Minibinder design against a Clostridium MazG-like family protein

Target, a MazG-like family protein from Clostridium: MKKDNLNIMGDIKLIEEMKAQLLCIIGEFYLLLTKGSNVAKDAVLECISSAMIILYLLGEKLGYSYIQIDENTKEKIRIGILDDEEDKYGSSLNKLHSHLKDRV

Starting binder: SLTPAERADLERRRDEASARLIALFTADGDPNDPARNEAIGETSFELAYVIEQLQGMSTAPLQKYPGFRALYQ

Computed backbone of the complex, before any changes:
Amino acid sequence: MKKDNLNIMGDIKLIEEMKAQLLCIIGEFYLLLTKGSNVAKDAVLECISSAMIILYLLGEKLGYSYIQIDENTKEKIRIGILDDEEDKYGSSLNKLHSHLKDRV
Amino acid sequence: SLTPAERADLERRRDEASARLIALFTADGDPNDPARNEAIGETSFELAYVIEQLQGMSTAPLQKYPGFRALYQ
């Protein structure tokens, strides 16, 4: 188990790097939205996928399994469906929930 | 190695950038406002820069992000 072999100084620095990368992904995403251009389409998708990767790896470094992350995400989606009084997301939460349930 | 003055400056910048991001995220307004999106983006890059500098870490891995590169070499 990764926590059983603690390199505290190495883990701290890696976690800080991933936090900085996540901030840069967010910064790039917001900057791309100022462009409102079709040329940004692949760059936006890259930001989305890069953020997903960083969040899973960060979760792992903080002691969560990928299964724990997925199960907790599905639970939050289910709660969000029940709490979506303004129907803000329409069918999107249901689609995402179904997508994550089919993932093996 | 940071001098005490350099560390204090970076810590001030970290706190200011964090507060600015919170203010930008919690402000009422048009979610599509380009000026707001630009401010969020630039402030996010500043915070990323500062936390790397406070940890004595290279910002080289961050250079792959064009917006960061434009501001911090």

All structures and effects on binding described here were computed predictions, not measurements.

Round 1. The binder received arginine in place of Ile40 and aspartate in place of Glu52, both in helix 2, where the old residues touched target Tyr30 and Ala20, respectively. The pair was predicted to be harmful, and the starting design remained the running best. The variant had no reliable placement on the target, perhaps because charged arginine suited the tyrosine ring less than isoleucine did.

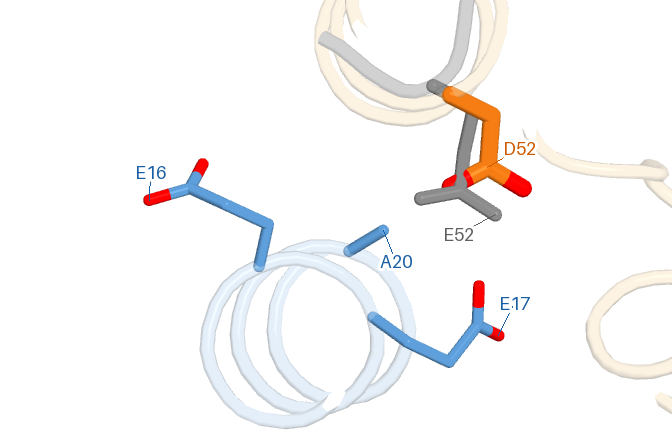
Aspartate (orange) in place of binder Glu52 (gray), with target Glu16, Glu17 and Ala20 (blue). In every panel, a dashed line is a polar contact in that particular model; the text goes by what most predictions agree on, which may be fewer bonds.

Round 2. Leucine went in place of binder Phe45, which lay across target Cys24, Gly27, Glu28 and Leu31. Arginine replaced the binder's loop residue Tyr65, which hydrogen-bonded to target Gln21 and touched Cys24 and Ile25. Together they were predicted to be harmful. The binding geometry became uncertain, suggesting that one or both aromatic rings supplied important surface.

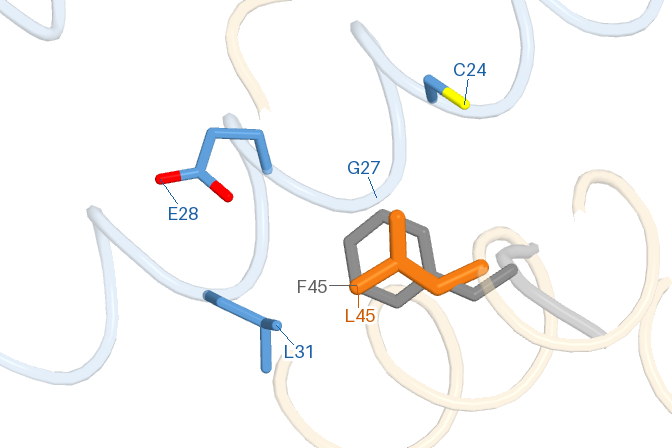
Leucine in place of binder Phe45, with target Cys24, Gly27, Glu28 and Leu31.

Round 3. Binder helix 2 took arginine in place of Glu38, which rested on target Leu31, and alanine in place of Gly41, which grazed target Gly27 and Tyr30. Predicted to be helpful, both changes entered the running best. Ala41 sat against target Gly27, Tyr30 and Leu31, Arg38 only brushed target Leu31 and Thr34, and binder Tyr65 reached target Glu28. The added methyl may have filled space over the target's glycine, though arginine could also have contributed.

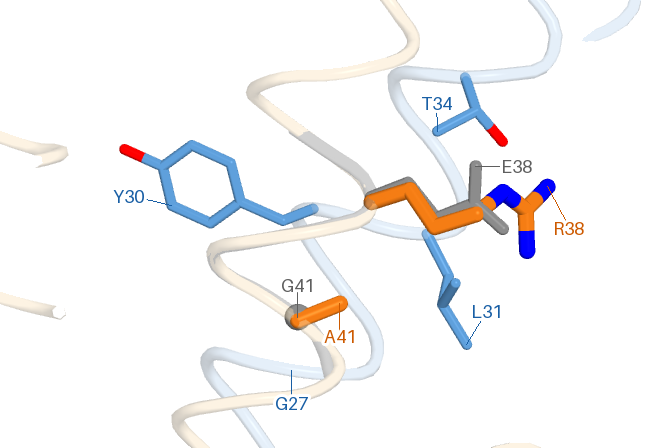
Alanine in place of binder Gly41 and arginine in place of Glu38, with target Gly27, Tyr30, Leu31 and Thr34.

Round 4. This round put glutamate in place of binder Phe45, over the target patch from Cys24 to Leu31, and glycine in place of binder Glu52, beside target Ala20. The predicted effect was very harmful. No dependable complex emerged. Glutamate may have been repelled by target Glu28, and glycine may have loosened helix 2.

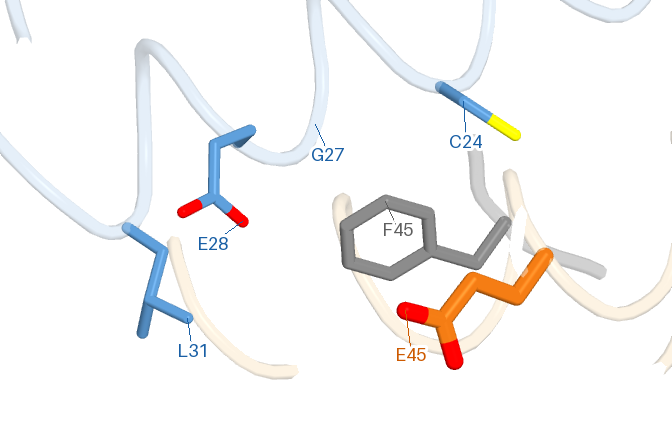
Glutamate in place of binder Phe45, with target Cys24, Gly27, Glu28 and Leu31.

Round 5. Methionine was tried in place of binder Asn37, which touched target Tyr30 from helix 2, along with alanine in place of binder Tyr65, which met target Gln21, Cys24, Ile25 and Glu28. This was predicted to be strongly harmful. The binder's position was unresolved, plausibly because alanine offered neither tyrosine's ring nor its hydrogen-bonding hydroxyl.

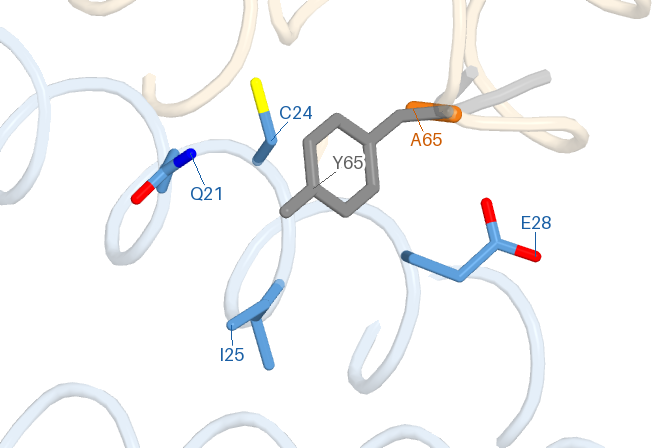
Alanine in place of binder Tyr65, with target Gln21, Cys24, Ile25 and Glu28.

Round 6. Glutamine went in place of binder Ala41, next to target Gly27, Tyr30 and Leu31, and arginine in place of binder Leu62, a loop residue against target Ala20, Gln21 and Cys24. The combination was predicted to be very harmful. Its contacts could not be trusted, but long polar side chains probably fitted poorly at one or both of these largely nonpolar sites.

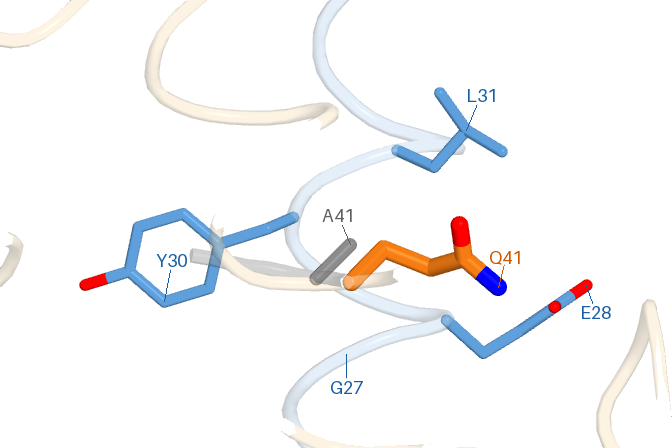
Glutamine in place of binder Ala41, with target Gly27, Glu28, Tyr30 and Leu31.

Round 7. The binder took alanine in place of Gln55, which touched target Glu16 from the end of helix 2, and glutamate in place of Ala60, a loop residue without lasting target contact. The pair was predicted to be helpful and was carried forward. Ala55 still touched target Glu16, and Glu60 found no consistent partner, so the contacts did not explain the gain.

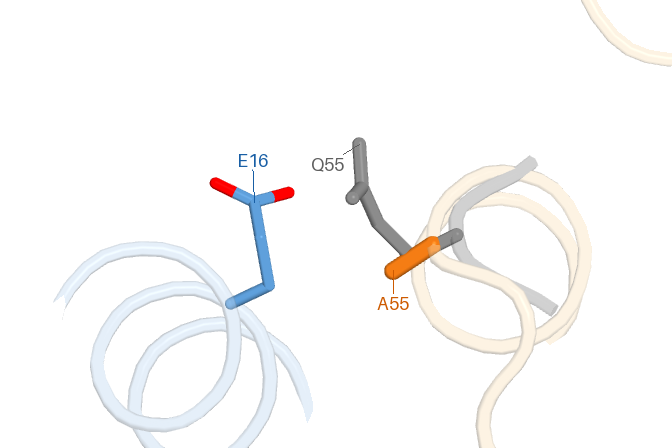
Alanine in place of binder Gln55, with target Glu16.

Round 8. Leucine was put in place of binder Ala48, which sat against target Ala20 and Leu23, and arginine in place of binder Glu52, also beside target Ala20. These changes were predicted to be severely harmful. No clear binding arrangement remained, possibly because the larger side chains held helix 2 away from the target.

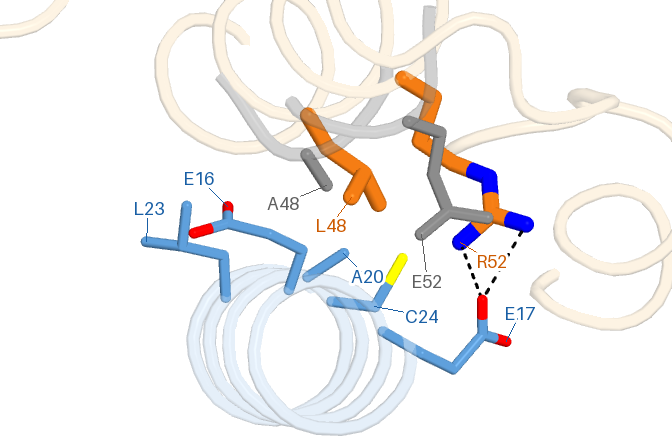
Leucine in place of binder Ala48 and arginine in place of Glu52, with target Glu16, Glu17, Ala20, Leu23 and Cys24.

Round 9. Where the binder's loop entered helix 3, glutamine went in place of Lys64 and lysine in place of Pro66. The old residues only skimmed target Gln21 and Glu28, respectively. A very harmful effect was predicted, and the variant could not be placed reliably. Such light contacts explained little, though proline may have helped shape the start of the helix.

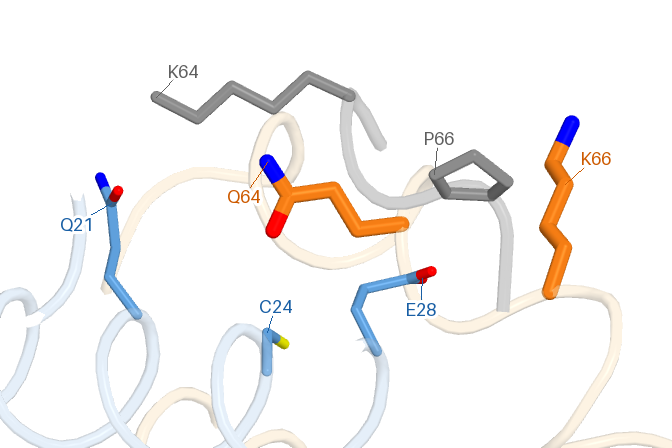
Glutamine in place of binder Lys64 and lysine in place of Pro66, overlaid on the earlier design's pose, with target Gln21, Cys24 and Glu28.

Round 10. Binder helix 2 received lysine in place of Ile40, against target Tyr30, and histidine in place of Ile51, against target Glu16. The result was predicted to be strongly harmful. Lys40 kept the tyrosine contact, His51 hydrogen-bonded to target Glu16 and binder Asn37 reached target Leu33, while binder Ala55 lost target Glu16. The new hydrogen bond apparently did not make up for the nonpolar packing of the isoleucines.

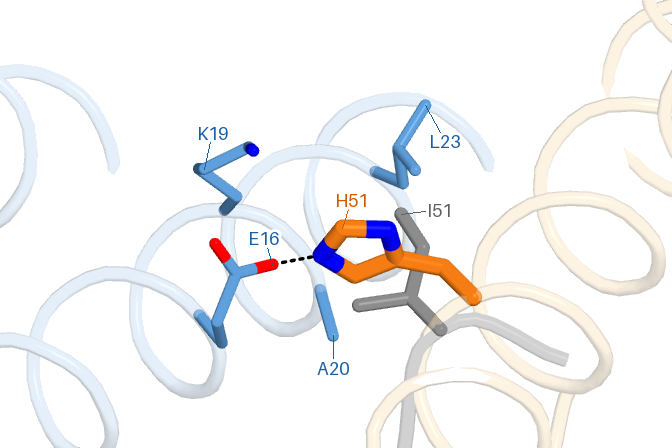
Histidine in place of binder Ile51, with target Glu16, Lys19, Ala20 and Leu23.

Round 11. Methionine went in place of binder Ile51, beside target Glu16, and arginine in place of binder Gly67, whose backbone in helix 3 hydrogen-bonded to target Glu28. The pair was predicted to be very harmful. The complex was poorly defined, and one possible cause was a bulky side chain obstructing that backbone bond.

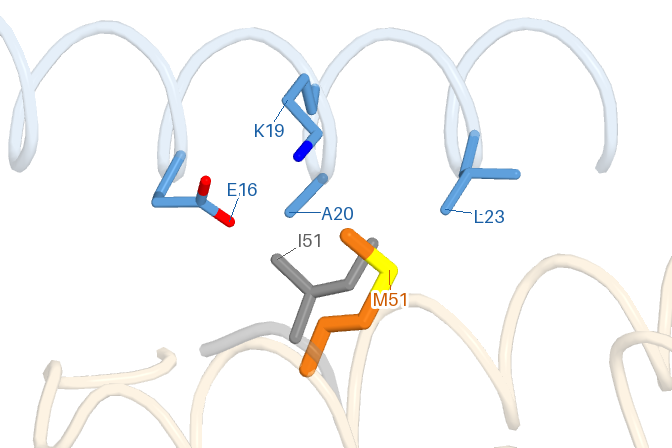
Methionine in place of binder Ile51, with target Glu16, Lys19, Ala20 and Leu23.

Round 12. The changes were aspartate in place of binder Asn37, on target Tyr30, and methionine in place of binder Ala48, on target Ala20 and Leu23. They were predicted to be severely harmful, leaving no trustworthy placement. As with leucine earlier, position 48 may have lacked room, although a negative charge beside the tyrosine ring could also have hurt.

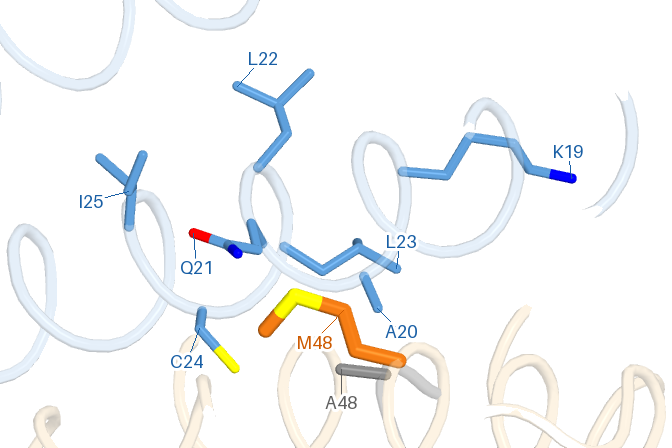
Methionine in place of binder Ala48, overlaid on the earlier design's pose, with target Lys19 through Ile25.

Round 13. Glycine was put in place of binder Ala41, which met target Gly27, Tyr30 and Leu31, and arginine in place of binder Pro61, which touched target Glu17 from the loop. The predicted effect was very harmful. Gly41 only grazed target Gly27 and Tyr30, as Arg61 did target Glu17 and Gln21. Binder Met57 lost target Glu16, and binder Tyr65 lost target Glu28. This fitted a useful role for alanine's methyl without separating it from the loss of proline.

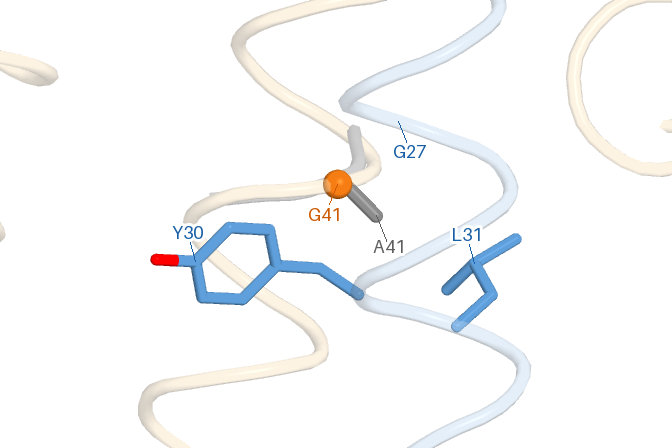
Glycine in place of binder Ala41, with target Gly27, Tyr30 and Leu31.

Round 14. The binder received phenylalanine in place of Leu47, which leaned on target Leu23, and valine in place of Pro66, which brushed target Glu28. This was predicted to be strongly harmful. No convincing arrangement was found; the ring may have crowded helix 2, or valine may have disturbed helix 3.

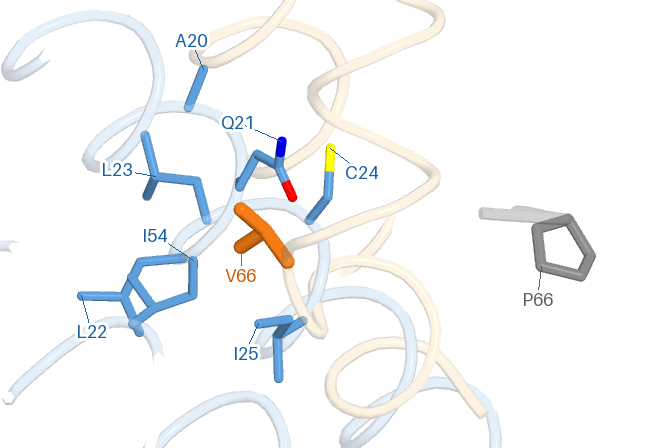
Valine in place of binder Pro66, overlaid on the earlier design's pose, with target Ala20 through Ile25 and Ile54.

Round 15. Serine went in place of binder Ala41, against target Gly27, Tyr30 and Leu31, and leucine in place of binder Ala55, against target Glu16. A very harmful effect was predicted. The placement was doubtful, perhaps because serine buried a hydroxyl or leucine pressed nonpolar bulk against a charged residue.

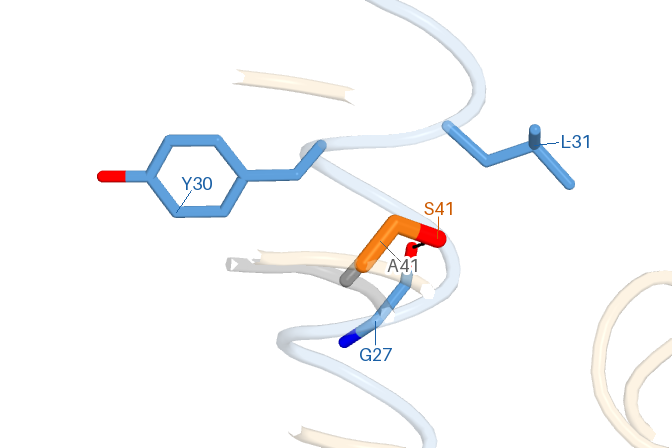
Serine in place of binder Ala41, with target Gly27, Tyr30 and Leu31.

Round 16. Glutamate was tried in place of binder Asp15, a helix 1 residue with no persistent target contact, and isoleucine in place of binder Met57, a loop residue touching target Lys13, Glu16 and Glu17. The pair was predicted to be helpful and joined the running best. Ile57 kept the same partners, Glu15 gained none, and binder Pro34 came against target Thr34. The less flexible isoleucine may have steadied the loop, but the contacts left the cause unclear.

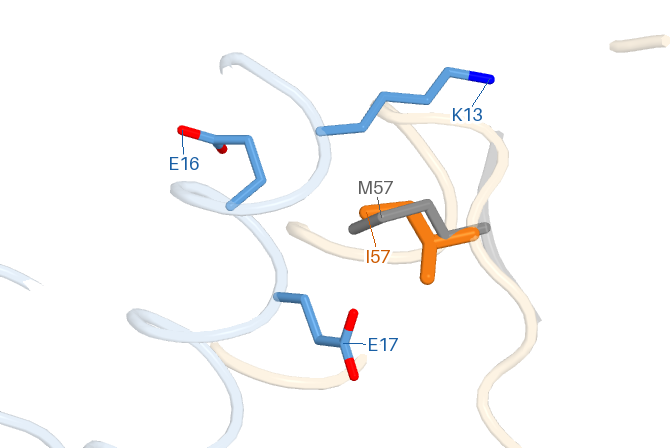
Isoleucine in place of binder Met57, with target Lys13, Glu16 and Glu17.

Round 17. Leucine went in place of binder Asn37, on target Tyr30, and valine in place of binder Glu52, on target Ala20. Together they were predicted to be helpful and were kept. Leu37 spanned target Tyr30, Leu33 and Thr34, while Val52 only brushed target Ala20. Binder Pro61 regained target Glu17 and binder Lys64 hydrogen-bonded to target Gln21, while binder Pro34 and Ser44 lost target Thr34 and Leu23, respectively. Wider nonpolar coverage, less negative charge near target Glu17, or both may have been responsible.

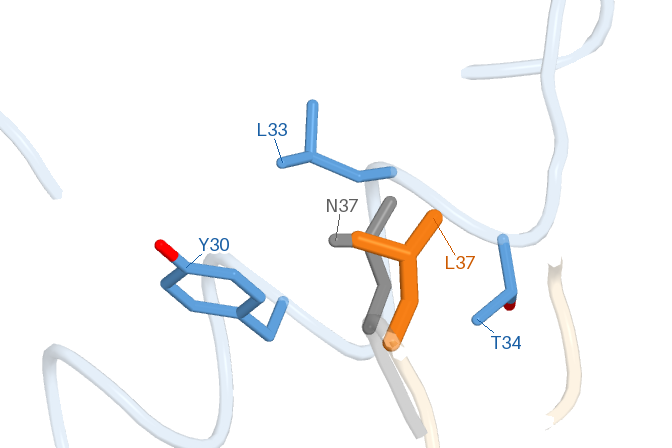
Leucine in place of binder Asn37, with target Tyr30, Leu33 and Thr34.

The design from round 17 was the best overall and was predicted to bind far better than the start, with a confidently modelled interface. It carried Glu15, Leu37, Arg38, Ala41, Val52, Ala55, Ile57 and Glu60.

Final binder: SLTPAERADLERRREEASARLIALFTADGDPNDPARLRAIAETSFELAYVIVQLAGISTEPLQKYPGFRALYQ

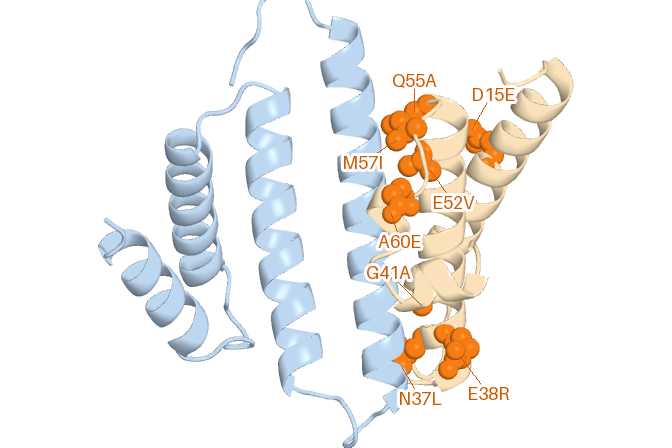
The final complex, with the target pale blue, the binder pale orange and side chains that differ from the start as orange spheres.

Because changes came in pairs, preferences at single positions remained inferences. The predictions favored a mostly nonpolar face on binder helix 2, with Leu37 and Ile40 around target Tyr30, aromatic Phe45 across target Cys24 to Leu31, and aliphatic Leu47 and Ile51 against target Leu23 and Glu16, respectively. Small alanines suited binder positions 41, 48 and 55. Beyond that helix, the favored binder had nonpolar Ile57 and Leu62, prolines at 61 and 66, Lys64 and Tyr65 hydrogen-bonding to target Gln21, and Gly67 offering its backbone to target Glu28.

In the binder, the predictions argued against removing the rings at 45 and 65, adding bulk at 48, 55 or 67, putting glycine or a polar residue at 41, and placing positive charge at 40 or 62.